Antibody Fv variants against a bacterial DUF3606 domain-containing protein

Target sequence: MGSETETTTKVNKYKVERVEKTEAPDGMPEGNWHRYVIGQGSSRIEGLKTGTLKAVTQHAQTVAEDLNSRAGKGNSAYAARKRK

Starting Fv, heavy chain (HC) and light chain (LC), each numbered sequentially: VH: EVQLLESGGGLVQPGGSLRLSCAASGFSVEFHIISWVRQAPGKGLEWVSSIWANLNLDYYADSVKGRFTISRDNSKNTLYLQMNSLRAEDTAVYYCARGGYTLSSSGSSERVWGQGTTVTVSS VL: QAVLTQPASLSASPGASASLTCTLRSGNSVSIYHRYWYQQKPGSPPQYLLRYNRDSSKQQGSGVPSRFSGSKDASANAGILLISGLQSEDEADYYCMIFHKGGEVFGGGTKLTVL

Folding the sequences together gives this model.
Amino acid sequence: MGSETETTTKVNKYKVERVEKTEAPDGMPEGNWHRYVIGQGSSRIEGLKTGTLKAVTQHAQTVAEDLNSRAGKGNSAYAARKRK
Amino acid sequence: EVQLLESGGGLVQPGGSLRLSCAASGFSVEFHIISWVRQAPGKGLEWVSSIWANLNLDYYADSVKGRFTISRDNSKNTLYLQMNSLRAEDTAVYYCARGGYTLSSSGSSERVWGQGTTVTVSS
Amino acid sequence: QAVLTQPASLSASPGASASLTCTLRSGNSVSIYHRYWYQQKPGSPPQYLLRYNRDSSKQQGSGVPSRFSGSKDASANAGILLISGLQSEDEADYYCMIFHKGGEVFGGGTKLTVL
Repeated sequence: MGSETETTTKVNKYKVERVEKTEAPDGMPEGNWHRYVIGQGSSRIEGLKTGTLKAVTQHAQTVAEDLNSRAGKGNSAYAARKRK
Repeated sequence: EVQLLESGGGLVQPGGSLRLSCAASGFSVEFHIISWVRQAPGKGLEWVSSIWANLNLDYYADSVKGRFTISRDNSKNTLYLQMNSLRAEDTAVYYCARGGYTLSSSGSSERVWGQGTTVTVSS
Repeated sequence: QAVLTQPASLSASPGASASLTCTLRSGNSVSIYHRYWYQQKPGSPPQYLLRYNRDSSKQQGSGVPSRFSGSKDASANAGILLISGLQSEDEADYYCMIFHKGGEVFGGGTKLTVL
């Protein structure tokens, strides 16, 4: 890769890649469950939420924005834990 | 890669309080189901409490309901179990465990256990 | 509520097979649950072995030998952990578990002795 000077501030952003209807998780009642996938480069985070496709997509976008905000402050649990 | 490390166990008198921690690495506690499971000396596994990732839902076994509180701090990637009004029958090794059914495209159901932390409640 | 019952102990010879049962007592069929199986050796945390609901819905834990497998006995409303080709290191406690109503239900465990 190129220069190291801006690497921490220029890492790939988290983006919502997919939101899809899914079955309830084991042990949970039926409902309008959706799975969302948030990607960052080759990394993927999955979450679950009940709601319409639109509502869950909006939620996932908020999660991605929050993750991007945390990455800039050095509070990323993934980055900190990976070094140990 | 995926690890869970419990801490905070110790000796405490009946009626006392203790807070257990479960530090996670290799994954984000925010997006996973994580549980506390305990094992009294010479006994089997007993579920204590679970937090369902990203749903803000907490569940408790009847034996601890009202006395124990599960929580998480996403910025520290750490789970907590606050134990109040402790009783002799709460004496056990306490494990945190990640897993169960996930909705990841991998379909992995592999449960990952920590090494446990020991709580002893006695006079 | 849901209760999982396991025999307290089972003995079998090296090279033989052991069939560990996990019977559900709740009025629900065992077939609506994924059954999770764990092995625990003295002084160690439990370790995940496998999950089984049916042949098309199962998962072997990483590094778990294929001689460990899951099945069910629908007429007995029981999940089954089958261990074939028993080895001395298979001597351990074995627990079954299901997710139920946001929580977890463990069986009482079976101590397997390999004689």

All structures and binding outcomes here were predicted by computation, and none was measured.

1. The first candidate made the substitution LC Y36R in the starting design, the initial reference. This CDR-L1 tyrosine had hydrogen-bonded to target Asp26. With arginine swapped in, the Fv ended up a weaker predicted binder. It could not be placed reliably on the target, which suggested that a complementary charge was no replacement for tyrosine's shape and hydroxyl.

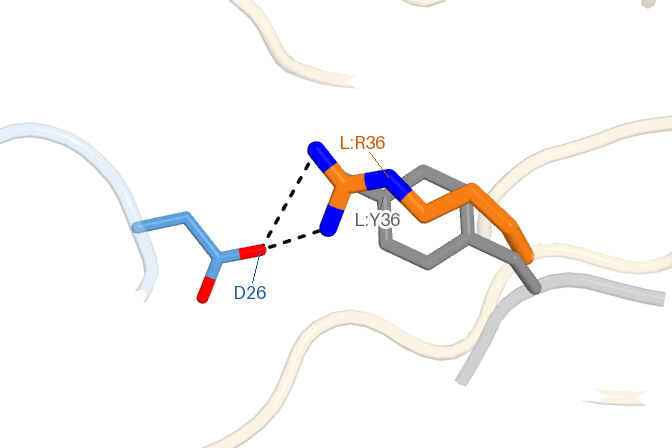
LC Y36R is shown beside target Asp26, with the old side chain gray, the new one orange and the target blue. These views use one predicted model apiece and draw its polar contacts as dashes; some don't hold up in repeat predictions, and the text doesn't count them.

2. LC H34L replaced a CDR-L1 histidine that rested against target Asp26. Modelled with the target, the variant seemed a weaker binder than the reference. No dependable pose emerged, but leucine was plausibly a poor neighbour for a carboxylate, having no polar group to offer.

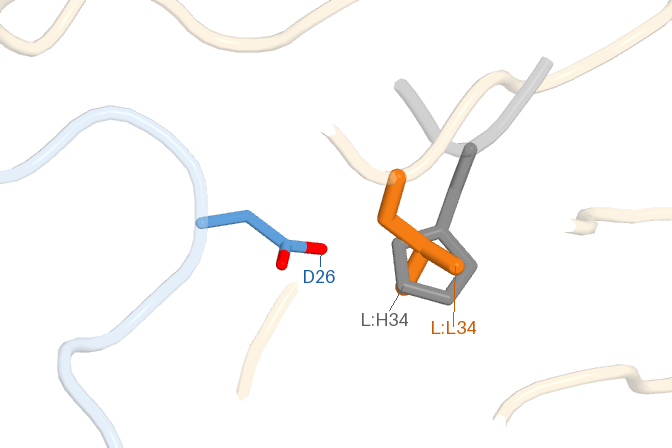
LC H34L is shown with target Asp26.

3. LC Y36R returned alongside LC G102A in CDR-L3. The tyrosine had bonded to target Asp26, and the glycine had shared a backbone hydrogen bond with target Gly27. Following these substitutions, the complex showed impaired predicted binding. Its geometry was uncertain, and since Y36R had already hurt alone, alanine's effect remained unknown.

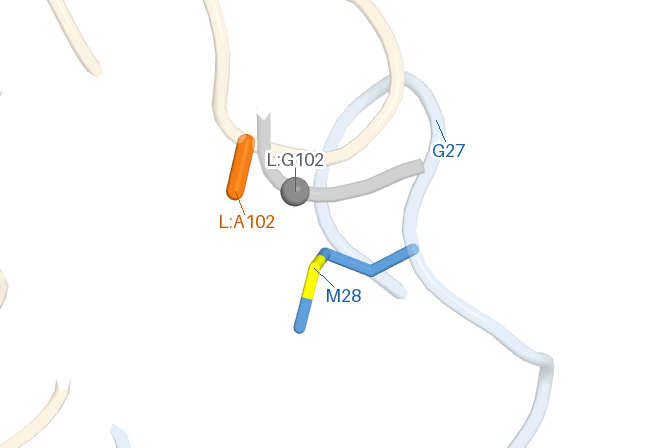
LC G102A is shown with target Gly27 and Met28.

4. HC L55Y changed a CDR-H2 leucine that lay against target Trp33. Against the reference, the prediction was weaker binding. The model settled on no trustworthy arrangement, perhaps because tyrosine was too large or polar for this hydrophobic contact.

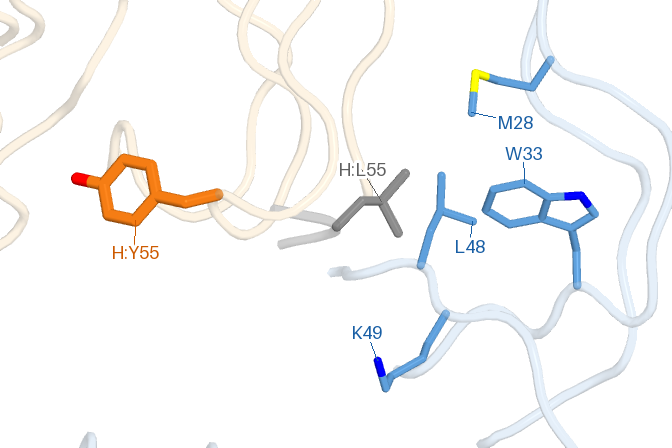
HC L55Y is laid onto the reference pose, near target Met28, Trp33, Leu48 and Lys49.

5. LC H100R and LC G102V altered CDR-L3, where the histidine grazed target Gly27 and the glycine bonded to its backbone. Swapping in both left a weaker predicted binder, with no reliable placement. A branched valine may have crowded the close approach of the two backbones, although the arginine could equally have been responsible.

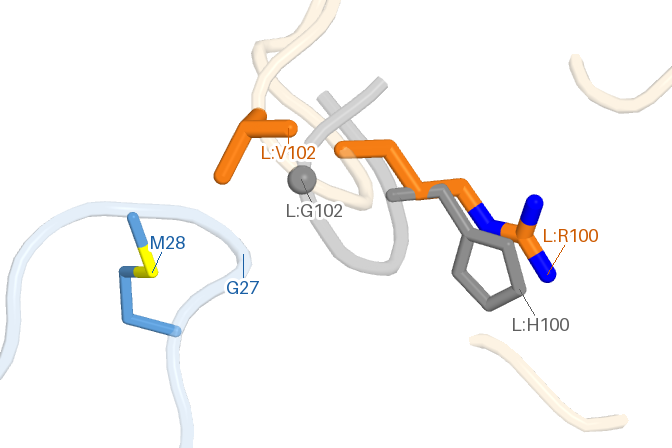
LC H100R and G102V are shown with target Gly27 and Met28.

6. HC S28Y replaced a CDR-H1 serine that had no persistent target contact. The modelled variant appeared to bind more strongly and became the reference. The tyrosine hydrogen-bonded to target Tyr14 and nestled against target Ile45 and Tyr78. Its ring and hydroxyl probably engaged a surface that serine was too short to cover.

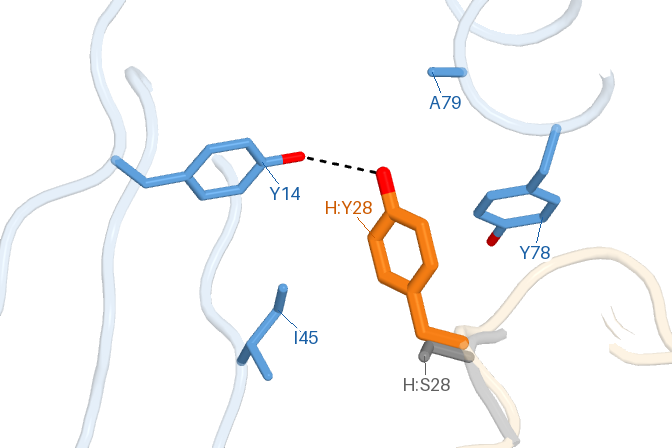
HC S28Y is shown with target Tyr14, Ile45, Tyr78 and Ala79.

7. HC G26E added a side chain where a CDR-H1 glycine had hydrogen-bonded through its backbone to target Tyr78. After the substitution, computed binding was essentially unchanged, so the reference kept glycine. The bond persisted, and HC Tyr59 regained a contact with target Met28 seen in the starting design. A bond made by the backbone presumably depended little on the side chain.

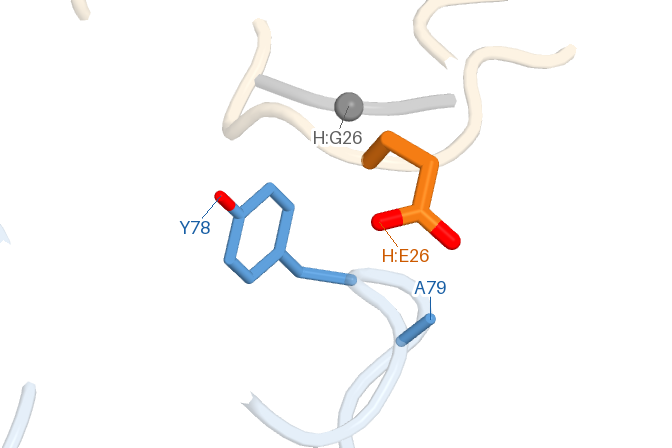
HC G26E is shown with target Tyr78 and Ala79.

8. HC E30R came with LC F99G. The CDR-H1 glutamate had formed a salt bridge with target Arg70, while the CDR-L3 phenylalanine had leaned on target Asp26. Relative to the reference, predicted binding was far weaker, and no credible pose was found. Facing one arginine with another and deleting a ring were both likely costs, but their shares could not be separated.

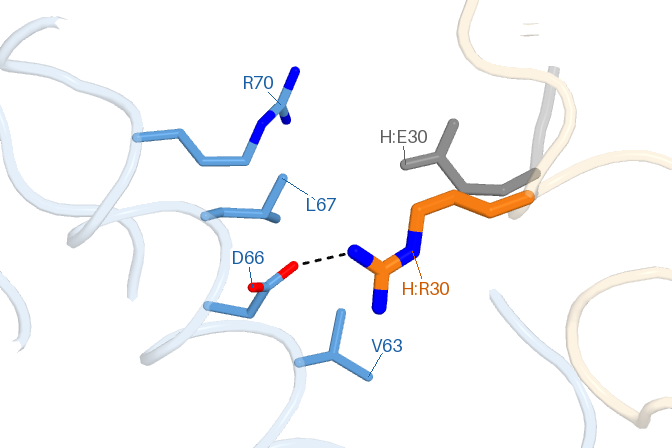
HC E30R is shown with target Val63, Asp66, Leu67 and Arg70.

9. HC Y101N and HC T102K changed adjacent CDR-H3 residues. The tyrosine had contacted target Asp26 and Leu48, and the threonine had hydrogen-bonded to that same aspartate. With both swapped in, the Fv ended up a stronger predicted binder and the new reference. HC Asn101 sat against target Asp26 and bonded to its backbone. HC Lys102 formed a salt bridge with target Glu23 and a backbone-to-backbone bond with target Asp26. The pair seemed to suit this acidic loop, though neither was tried alone.

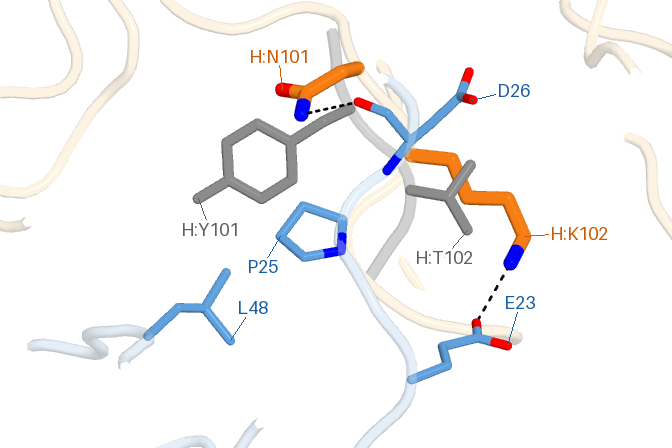
HC Y101N and T102K are shown with target Glu23, Pro25, Asp26 and Leu48.

10. HC I33L exchanged a CDR-H1 isoleucine, which made no consistent target contact, for its isomer. In the modelled complex, this variant looked stronger, and it became the reference. Leucine made no lasting contact either, so the contacts did not explain the gain.

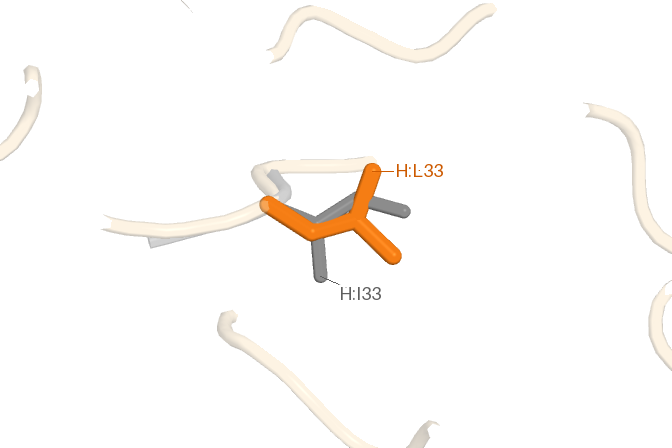
HC I33L is shown with no target residue close enough to draw.

11. HC N101R replaced the asparagine that touched target Asp26 and bonded to its backbone. Following this substitution, the complex showed poorer predicted binding. Arginine kept both interactions and also reached target Pro25, leaving no obvious explanation in the contacts. Confining a long, charged side chain may have carried a cost.

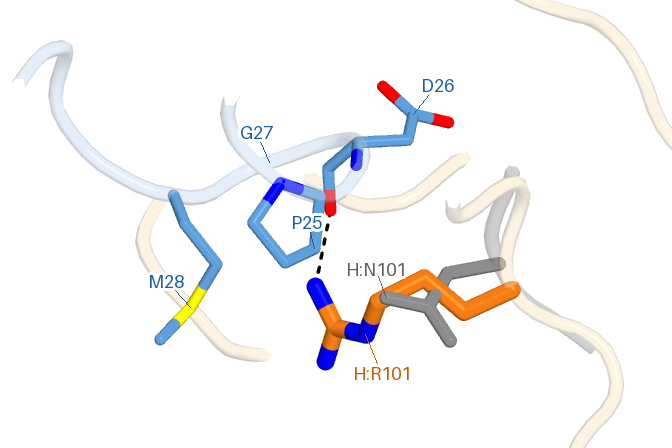
HC N101R is shown with target Pro25, Asp26, Gly27 and Met28.

12. HC Y28T and HC F31D replaced two CDR-H1 aromatics. The tyrosine had bonded to target Tyr14 and touched Ile45, Leu67 and Tyr78, while the phenylalanine had covered target Ile45, Val63 and Leu67. Versus the reference, the candidate was predicted to be far weaker. Its position on the target was unresolved. Losing both rings and bringing a carboxylate to a hydrophobic patch was the likely cause.

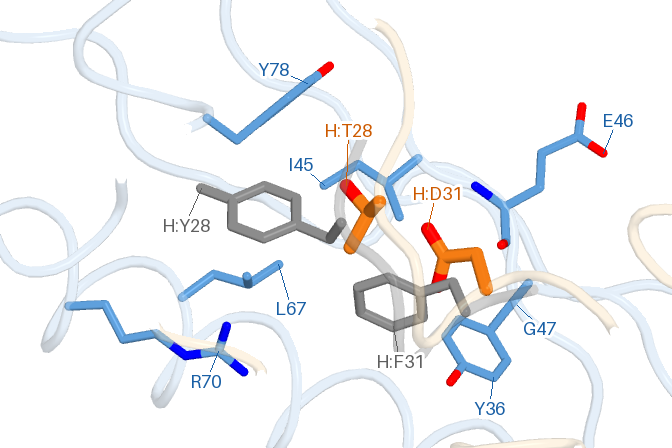
HC Y28T and F31D are laid onto the reference pose, near target residues including Ile45, Leu67 and Tyr78.

13. HC Y28S restored the original serine where tyrosine had engaged target Tyr14, Ile45, Leu67 and Tyr78. Swapping serine back in gave a weaker predicted binder. Of those contacts only Tyr78 remained, the Fv shifted, and HC Lys102 lost its backbone bond to target Asp26. The ring therefore seemed to help hold the wider interface in position.

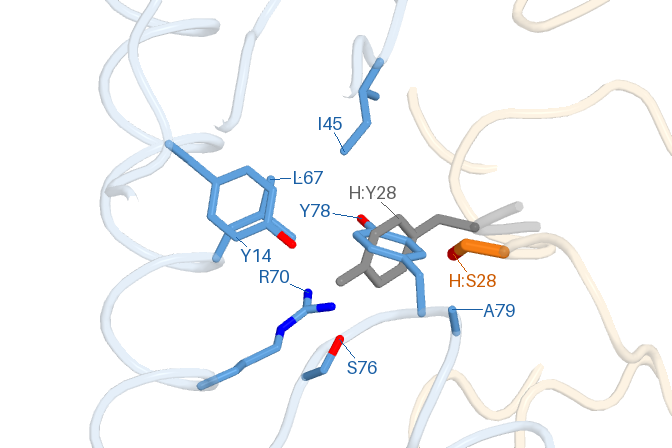
HC Y28S is shown with target residues including Tyr14, Ile45, Leu67 and Tyr78.

14. HC Y28T was paired with HC L103Y, replacing the same tyrosine at target Tyr14, Ile45, Leu67 and Tyr78, and a CDR-H3 leucine resting on target Pro25. Modelled in complex, the variant seemed weaker than the reference. HC Thr28 only brushed target Ile45, while HC Tyr103 hydrogen-bonded to target Glu23 and lay along Glu23, Ala24 and Pro25. The loss at HC position 28 probably outweighed any benefit, but L103Y was never isolated.

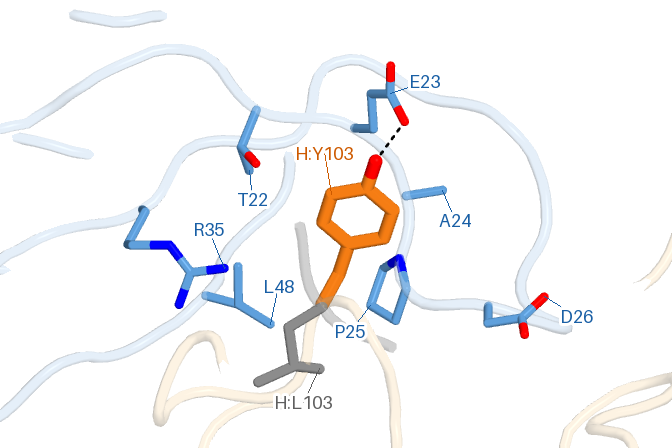
HC L103Y is shown with target residues including Glu23, Ala24 and Pro25.

15. LC F99T put a small polar residue where phenylalanine had pressed against target Asp26. After this substitution, the modelled complex showed impaired binding. Threonine touched both target Asp26 and Gly27, so no contact partner was lost. The larger ring may have filled the space better.

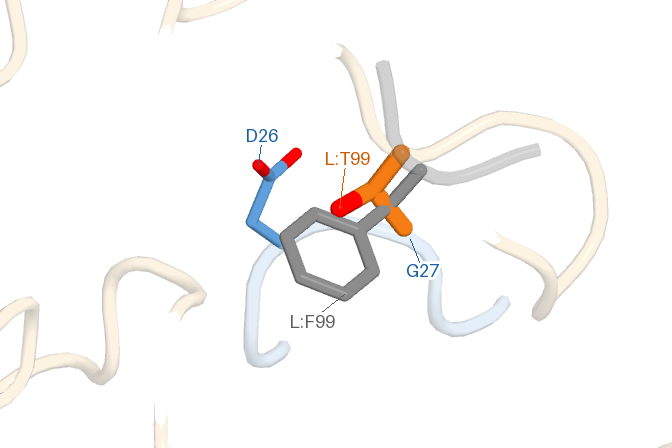
LC F99T is shown with target Asp26 and Gly27.

16. LC F99A exchanged that same phenylalanine beside target Asp26 for alanine. Compared with the reference, predicted binding was weaker. Alanine still contacted the aspartate, so, as with threonine, the missing bulk was a plausible reason.

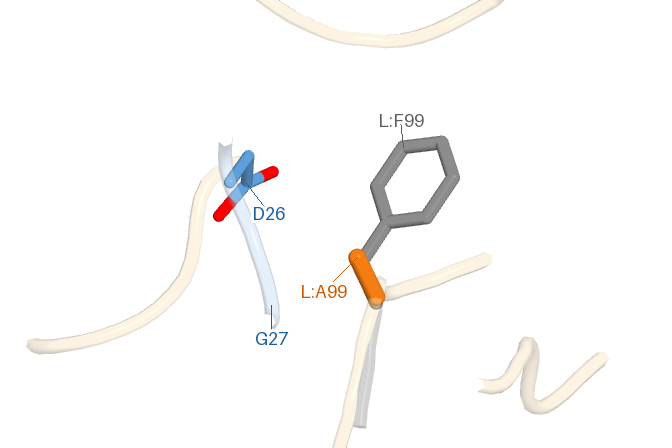
LC F99A is shown with target Asp26 and Gly27.

The best design overall was candidate 10, which carried HC S28Y, I33L, Y101N and T102K with an unchanged LC. It ranked far above the start in predicted binding, and its interface was modelled with confidence.

Final sequence: VH: EVQLLESGGGLVQPGGSLRLSCAASGFYVEFHLISWVRQAPGKGLEWVSSIWANLNLDYYADSVKGRFTISRDNSKNTLYLQMNSLRAEDTAVYYCARGGNKLSSSGSSERVWGQGTTVTVSS VL: QAVLTQPASLSASPGASASLTCTLRSGNSVSIYHRYWYQQKPGSPPQYLLRYNRDSSKQQGSGVPSRFSGSKDASANAGILLISGLQSEDEADYYCMIFHKGGEVFGGGTKLTVL

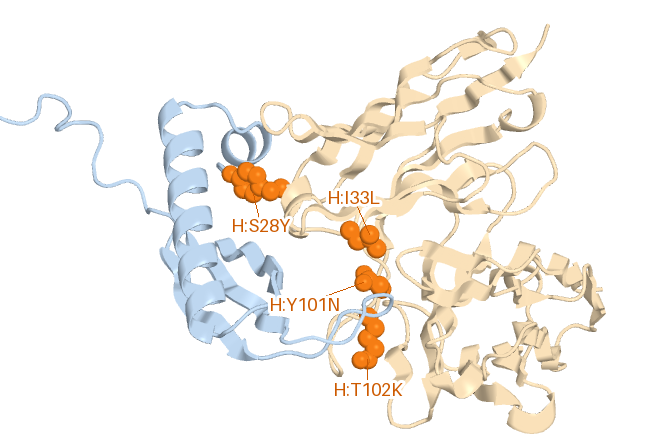
The whole final complex is shown with the target pale blue, the Fv pale orange and the side chains that differ from the start as orange spheres.

For a binder to this target, the predictions favored aromatic cover of the hydrophobic patch at target Ile45, Val63 and Leu67. HC Tyr28 and Phe31 supplied it, with the tyrosine also bonding to target Tyr14 and the acidic HC Glu30 pairing with target Arg70 nearby.

At the target loop from Glu23 to Met28, they favored polar partners surrounded by close-fitting rings. HC Asn101 and Lys102 together provided hydrogen bonds and a positive charge, LC His34, Tyr36 and Phe99 gathered around target Asp26, and LC Gly102 met the backbone of target Gly27. HC Trp52 and Leu103 covered target Pro25, and HC Tyr59 covered target Met28. Beyond the loop, HC Asn54 bonded to target Tyr36, and leucine was preferred both at HC 55, against target Trp33, and at HC 33, for unclear reasons.

The predictions disfavored small residues at HC 28 or LC 99, leucine at LC 34 and tyrosine at HC 55. Arginine at HC 30, aspartate at HC 31 and side chains at LC 102 were suspect too, though tested only in pairs. Charge alone was a poor guide: arginine at either LC 36 or HC 101 lowered predicted binding despite the neighbouring target Asp26.